# Fitting a nanobody to the sulfurtransferase TusA

The nanobody covers a surface of Burkholderiales TusA formed by a cysteine-bearing loop and two helices. Proline, leucine and isoleucine side chains make a hydrophobic center, bordered by lysines and arginines.

Target sequence: MEFQKEVDASGLNCPLPILRAKKALAEMQSGEVLHIIATDPGSARDFSAFAKQTGNELIESREEGKTFHFLMRRR

Starting nanobody: EVQLVESGGGLVQPGGSLTLSCAASGFSIRYLVLAWYRQAPGKKRELVAFIDTDGDTFYMDSVKGRFTISRDNAKNSVYLQMNSLRAEDTAVYYCAATDERTLEQSWGQGTLVTVSS

The two are predicted to dock like this:
């Protein structure tokens, strides 16, 4: 799936991946998609809660090895 | 480097309330992202809530609506108001501070909260 912006939060511990995604989404327009890469073990739970709380849509959440990939649509 | 000391833990009945405090020294929390984590016996440490430098808050689903994180930059302190406590909230609670610029993270020693009849 195509995305308009990417945040590589690999190696960053909670809450930094969420904060980087929050800043990136603030710079984006409604409907644009952010790709997030994270390695923090709690990332799937964190980004699910973040999407709910902010109204952004979590389109994709997958884990490849120790790396998580998320696609989030800016509300 | 900031030093963090938690207090306010204890034994409380289900449905009860507690306020956790975290006193910081050595650096101003004004410039830090502040969080509470918890670790139940036999489980991994998990995020509970954080508050950023702008005062925006974030809560995990398990505590949203029951817990409130706040910061008092003048007192160099962060708080966690815990209401409607449940047995599953039993854990050691840790205060943590993160500097977004340096990526440095500091932790307190923890305070035990036990929710039991």
């Amino acid at each position: 799936m195509e995305f308009q912006k990417e945040v590589d939060a690999s190696g960053l511990n909670c809450p930094l991946p969420i904060l980087r995604a929050k800043k990136a989404l603030a710079e984006m327009q409604s409907g644009e998609v952010l790709h997030i890469i994270a390695t923090d073990p709690g990332s799937a739970r964190d980004f699910s809660a973040f999407a709910k709380q902010t109204g952004n849509e979590l389109i994709e959440s997958r884990e490849e090895g120790k790396t998580f990939h998320f696609l989030m649509r800016r509300r | 480097e900031v030093q963090l000391v938690e207090s306010g833990g204890g034994l409380v009945q289900p449905g009860g309330s507690l306020t956790l405090s975290c006193a910081a020294s050595g650096f101003s929390i004004r410039y830090l992202v502040l969080a509470w984590y918890r670790q139940a016996p036999g489980k991994k440490r998990e995020l509970v809530a954080f508050i950023d430098t702008d005062g925006d808050t974030f809560y995990m689903d398990s505590v949203k609506g029951r817990f409130t994180i706040s910061r008092d930059n003048a007192k160099n302190s962060v708080y966690l108001q815990m209401n409607s406590l449940r047995a599953e909230d039993t854990a050691v609670y840790y205060c943590a501070a993160t500097d977004e610029r340096t990526l440095e993270q500091s932790w307190g020693q923890g305070t035990l909260v036990t929710v039991s009849s």

All structures and effects here are computed rather than measured, with each outcome resting on a prediction model's score for the interface. Numbering runs sequentially along each chain and follows no antibody scheme. Residues belong to the binder unless marked as the target's. Each variant is built on and compared with the baseline, the best design so far.

## CDR2 along the helices

With D56L, predicted affinity falls. D56 in CDR2 lies against target K22 and forms a salt bridge with it. Leucine still touches the lysine but cannot pair with its charge, which suggests that the carboxylate is what matters here.

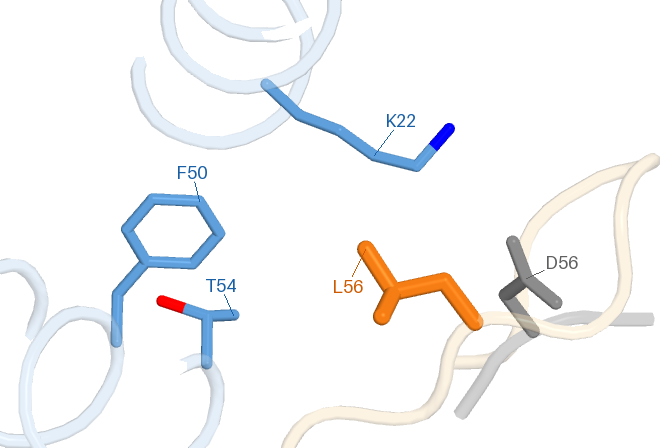
D56L beside target K22, with the old side chain in gray, the new one in orange and target residues in blue. Each close-up shows one of several predicted models, with close polar atoms joined by dashes; some don't hold up in repeat predictions, and the text doesn't count them.

F58Y+Y59F is inferior by the score. F58 rests on target A49, F50 and Q53, whereas tyrosine keeps only target F50. Position 59 holds its hydrogen bond to target Q53, which comes from the binder's backbone. The added hydroxyl at 58 may fit poorly, although the two swaps are not separated.

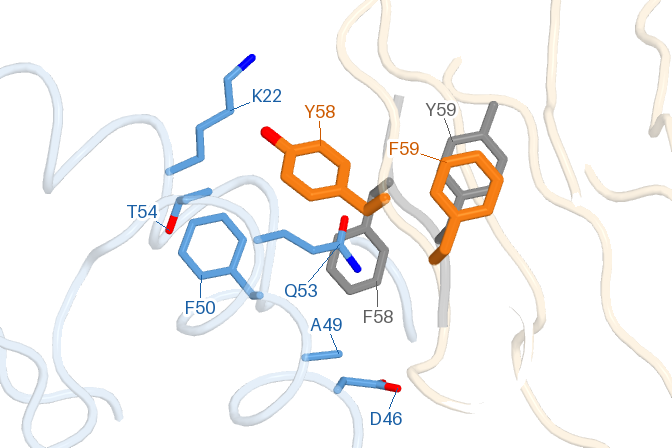
F58Y+Y59F with target A49, F50 and Q53.

## CDR3 and the basic rim

The calculation favors D54E+L103E, which becomes the baseline. In CDR2, D54 has no steady contact, and the longer glutamate just reaches target K22. In CDR3, L103 touches target L12, while glutamate lies on target L12 and L16 and forms a salt bridge with target R20. Either swap could supply the gain.

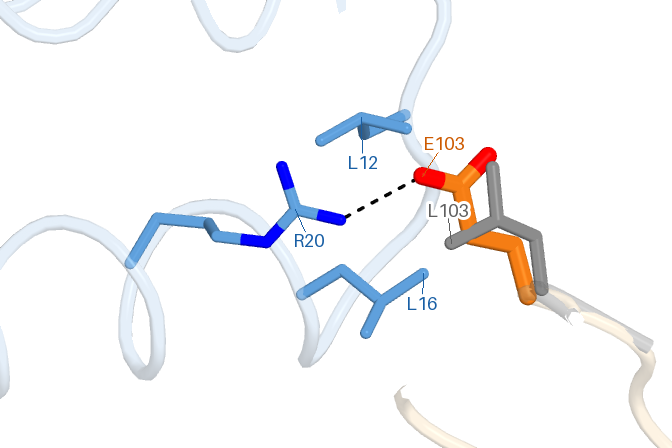
L103E with target L12, L16 and R20.

E103V leaves predicted affinity about level, so E103 stays. Valine gives up the salt bridge to target R20 but keeps both leucine contacts, and E100 gains a backbone hydrogen bond with that arginine. Packing may matter more than charge at 103, or the new bond may compensate.

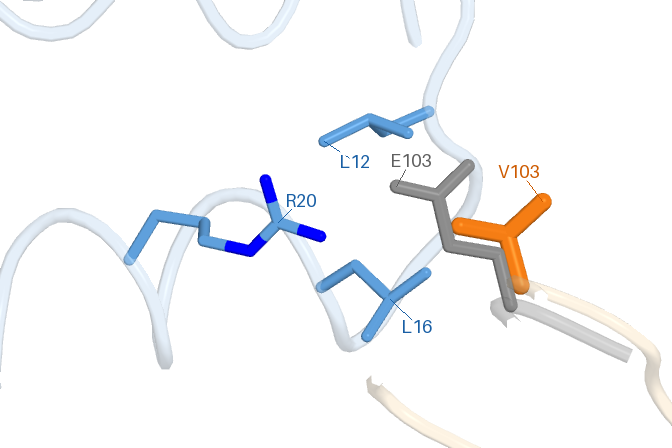
E103V with target L12, L16 and R20.

T98W+E100I, in CDR3, is expected to be a much weaker binder. T98 touches target L16, and tryptophan adds target P15. Isoleucine, however, loses both E100's packing against target L19 and its salt bridge to target K23. Y37's packing and Q105's hydrogen bond at target C14 also disappear, as does E103's contact with target L12. Such scattered losses suggest that the loop has shifted.

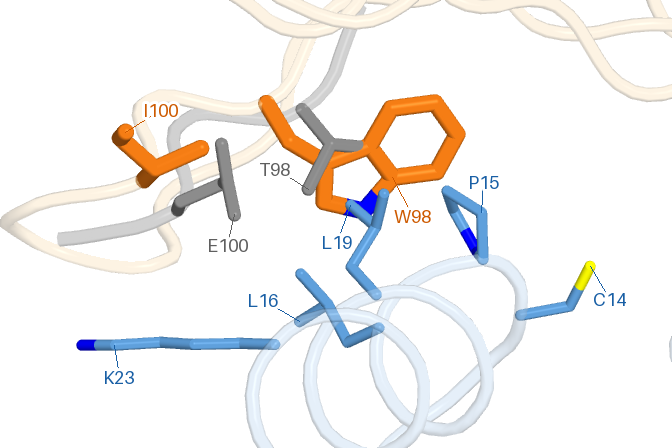
T98W+E100I with target C14, P15, L16, L19 and K23.

D52N, in CDR2, is disfavored by the calculation. Aspartate forms a salt bridge with target K22, while asparagine makes no lasting contact. The two side chains are nearly the same size, so the missing charge is the likely cause.

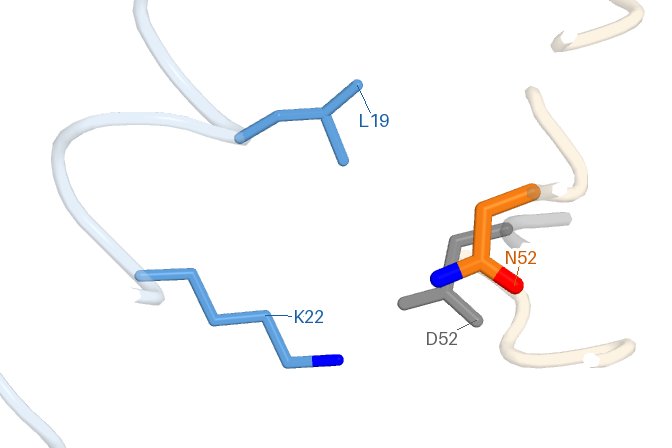
D52N near target L19 and K22.

## CDR1

Predicted affinity rises with S28P+L34P, and both prolines are carried forward. Neither position has a steady target contact before or after. Elsewhere, E54 gains a salt bridge to target K22 and D61 loses one to target K52. Proline restricts the backbone and might alter how the loops sit, but the contacts do not clearly explain this result.

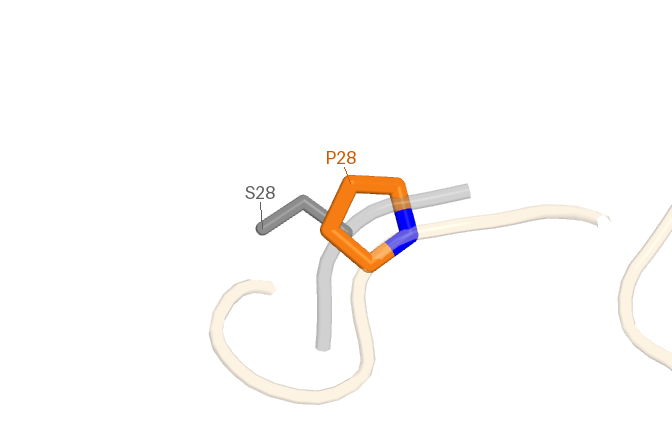
S28P, with no target residue near enough to be drawn.

## CDR2 and the helix around target Q53

E54D+Y59W is about equal to the baseline by the score and is not kept. Aspartate at 54 pairs with target K22 just as glutamate does. Tryptophan keeps the backbone hydrogen bond to target Q53 and also leans on that residue, while D61 regains its bridge to target K52. Added contacts do not necessarily improve a prediction.

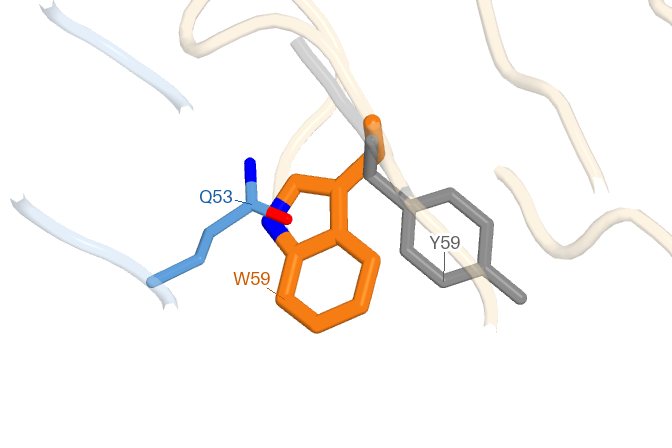
Y59W beside target Q53.

F58L is expected to be a stronger binder and becomes the baseline. In the preceding baseline, phenylalanine touches target D46, A49 and F50. Leucine trades target D46 for target I18 and Q53, and the bridge from D61 to target K52 returns. A smaller, branched side chain seems to fit between the helices better than an aromatic ring does.

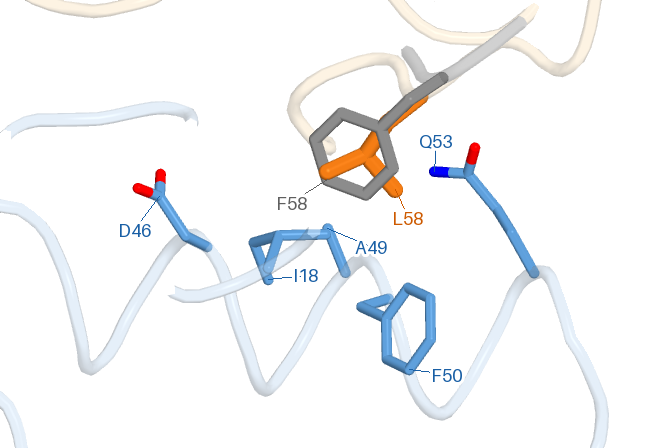
F58L among target I18, D46, A49, F50 and Q53.

Predicted affinity falls sharply with L58F+E103G. Restoring phenylalanine gives up target I18 and Q53, although T57 gains a backbone hydrogen bond to the latter. Glycine at 103 loses target L12 and R20 and only grazes target L16. The previous variant already shows that phenylalanine is less favored at 58, and removing the side chain at 103 probably adds to the cost.

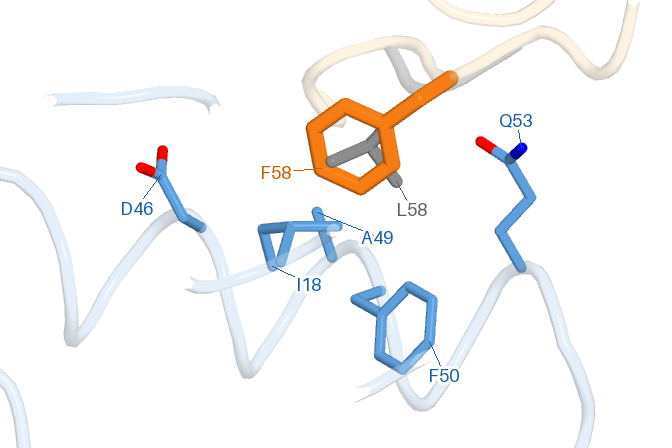
L58F among target I18, D46, A49, F50 and Q53.

## CDR3 and the cysteine loop

The calculation disfavors E103W. Like glutamate, tryptophan contacts target L12 and L16, but it has no salt bridge to target R20. Valine loses that bridge without penalty in an earlier baseline, so the bulk of the indole ring is the more likely problem.

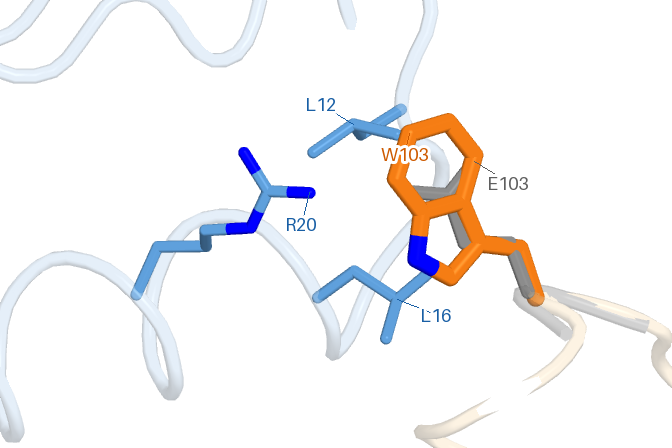
E103W with target L12, L16 and R20.

E100V+Q105V is far inferior by the score. In this baseline E100 rests on target L19, whereas valine only brushes target L16 and L19. At 105, valine has no side-chain amide to replace glutamine's hydrogen bond to the backbone of target C14. E103 also loses target L12. Both swaps shorten a contacting side chain, and their shares of the loss are unknown.

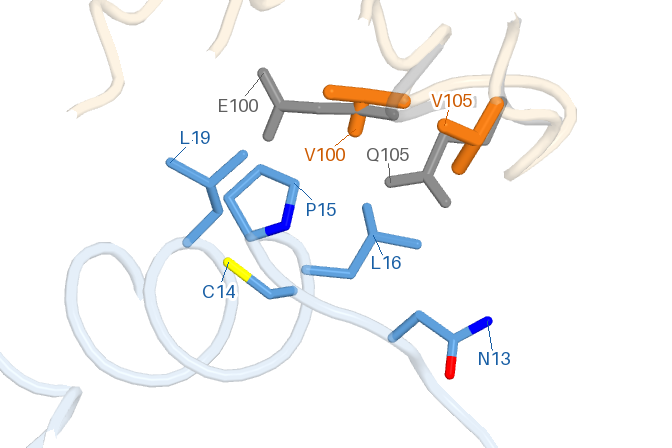
E100V+Q105V with target C14, L16 and L19.

Q105R is neither favored nor disfavored, and the baseline keeps glutamine. Arginine preserves the hydrogen bond to the backbone of target C14 and adds contact with target N13. The position appears to accept either long hydrogen-bond donor.

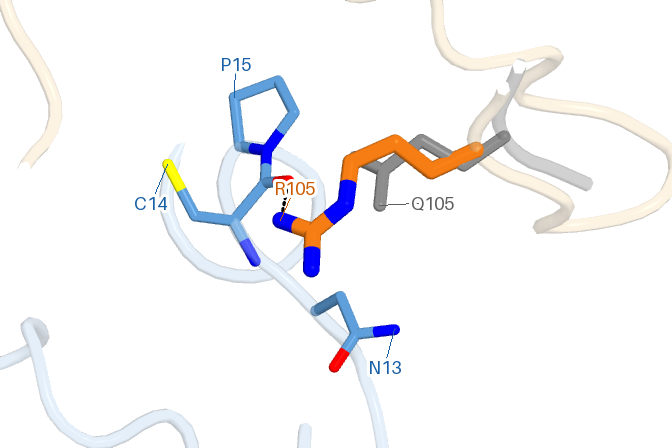
Q105R beside target N13, C14 and P15.

## Around target L19, K22 and Q53

D52R+E100G is strongly disfavored by the calculation. D52 pairs with target K22 and E100 lies on target L19, but the variant cannot be placed reliably on the target, so its contacts are unknown. Plausibly, arginine repels the lysine while glycine removes packing and loosens CDR3.

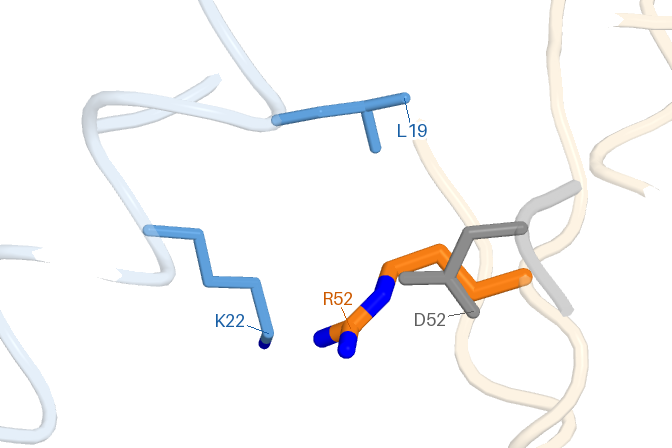
D52R with target L19 and K22.

T57G+Y59L, in CDR2, is expected to be a weaker binder. Position 57 still only grazes target Q53, and 59 keeps its backbone hydrogen bond. The changes lie nearby: L58 loses target I18 and A49, and E54 loses its bridge to target K22, though M60 picks up target A49. A more flexible strand may position these neighbors less well.

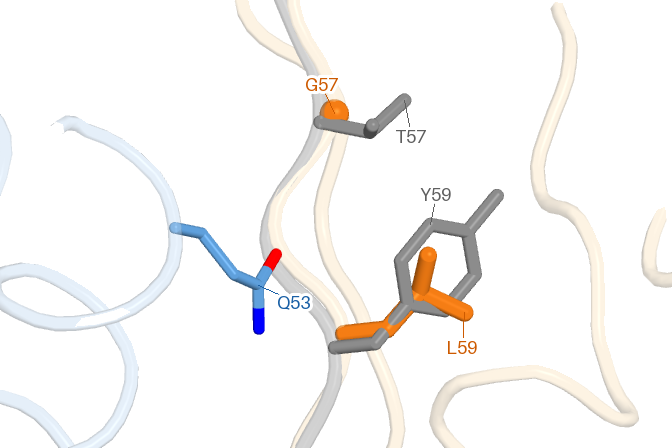
T57G+Y59L beside target Q53.

With V33F+E100Y, predicted affinity falls steeply. Position 33 in CDR1 touches target L19 as either residue, but tyrosine at 100 loses glutamate's contact with that same leucine. T98 also parts from target P15, and E103 from target L12. Two aromatic rings may crowd this spot and displace CDR3.

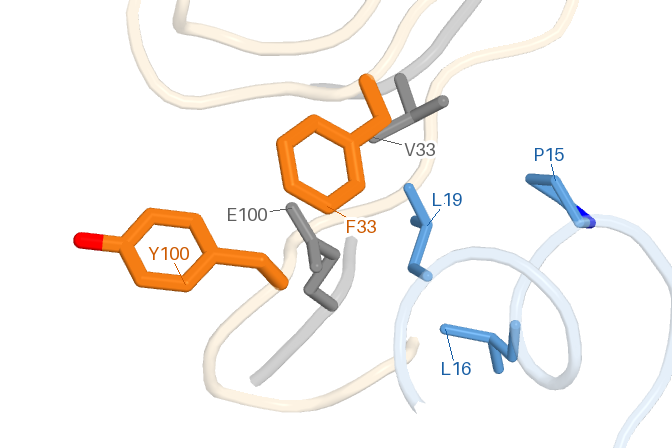
V33F+E100Y with target P15, L16 and L19.

By the score, D56G+Y59W is inferior. Glycine exchanges D56's packing and salt bridge at target K22 for a glancing touch, and E54's bridge goes too. Tryptophan again adds packing against target Q53, while K64 loses its contact there. Since Y59W appears in a neutral pair and D56L is unfavorable alone, losing the aspartate is the likelier cause.

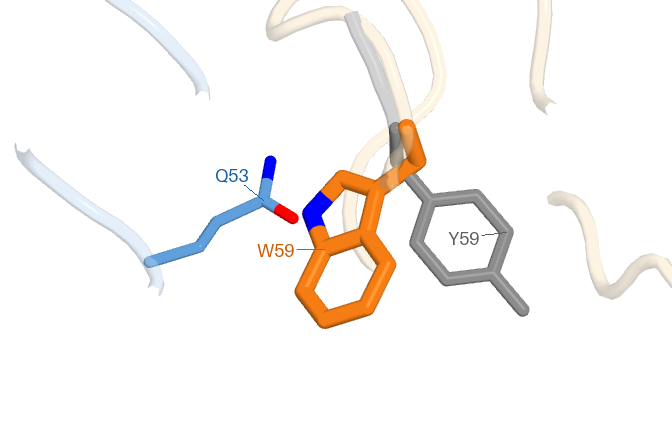
Y59W next to target Q53.

## The target's L12 and L16 patch

E103I leaves predicted affinity essentially unchanged and is not adopted. Isoleucine keeps the contacts with target L12 and L16 without the bridge to target R20. As with valine, a medium-sized aliphatic side chain seems to serve about as well as glutamate.

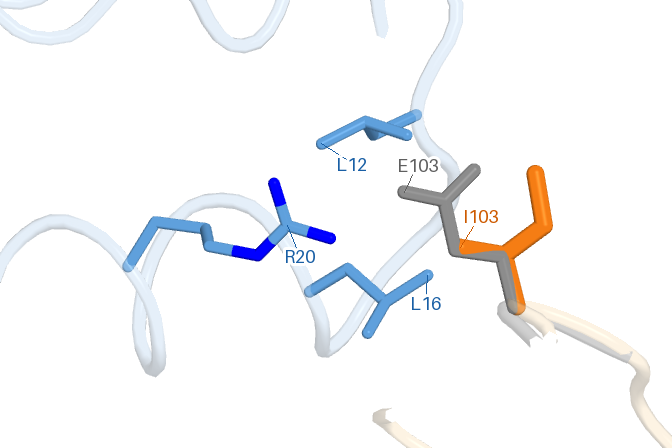
E103I with target L12, L16 and R20.

## The whole interface

The best design carries S28P+L34P+D54E+F58L+L103E. It is expected to be a much stronger binder than the start, and its interface is predicted with confidence.

Final nanobody: EVQLVESGGGLVQPGGSLTLSCAASGFPIRYLVPAWYRQAPGKKRELVAFIDTEGDTLYMDSVKGRFTISRDNAKNSVYLQMNSLRAEDTAVYYCAATDERTEEQSWGQGTLVTVSS

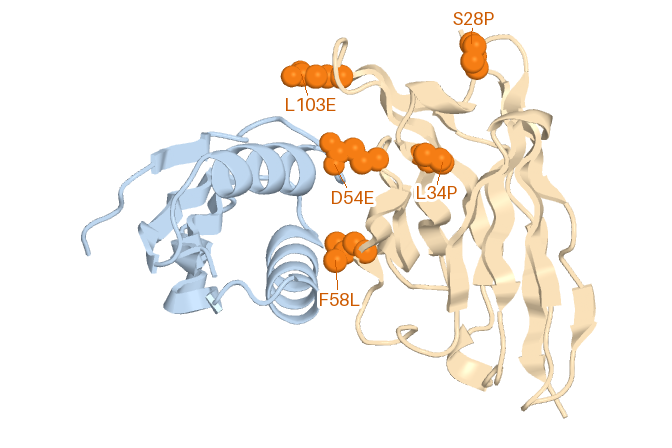
The final complex, with the target in pale blue, the binder in pale orange and side chains that differ from the start as orange spheres.

The predictions favor acidic side chains around target K22. D52 and D56 are each supported by a single swap, and position 54 appears to accept either acid. Between the helices they favor leucine over phenylalanine at 58. They also favor the prolines at 28 and 34 as a pair, for reasons that remain uncertain.

In CDR3, glutamate, valine or isoleucine suits position 103 against target L12 and L16, and a long donor such as glutamine or arginine suits 105. E100 is best retained: every variant that replaces it is strongly disfavored, although each carries a second swap. V33, F50 and T98 cover the hydrophobic center. The framework adds Y37 and L47 at target C14, and E46, M60, D61 and K64 along the helix bearing target Q53. Binder F50 and these framework residues are never varied, so their value is inferred from contacts alone.

The predictions argue against removing the charge at 52 or 56 and against tryptophan at 103. With less certainty, because the swaps come in pairs, they also argue against aromatic rings at 33, 98 or 100 and glycine at 57, 100 or 103.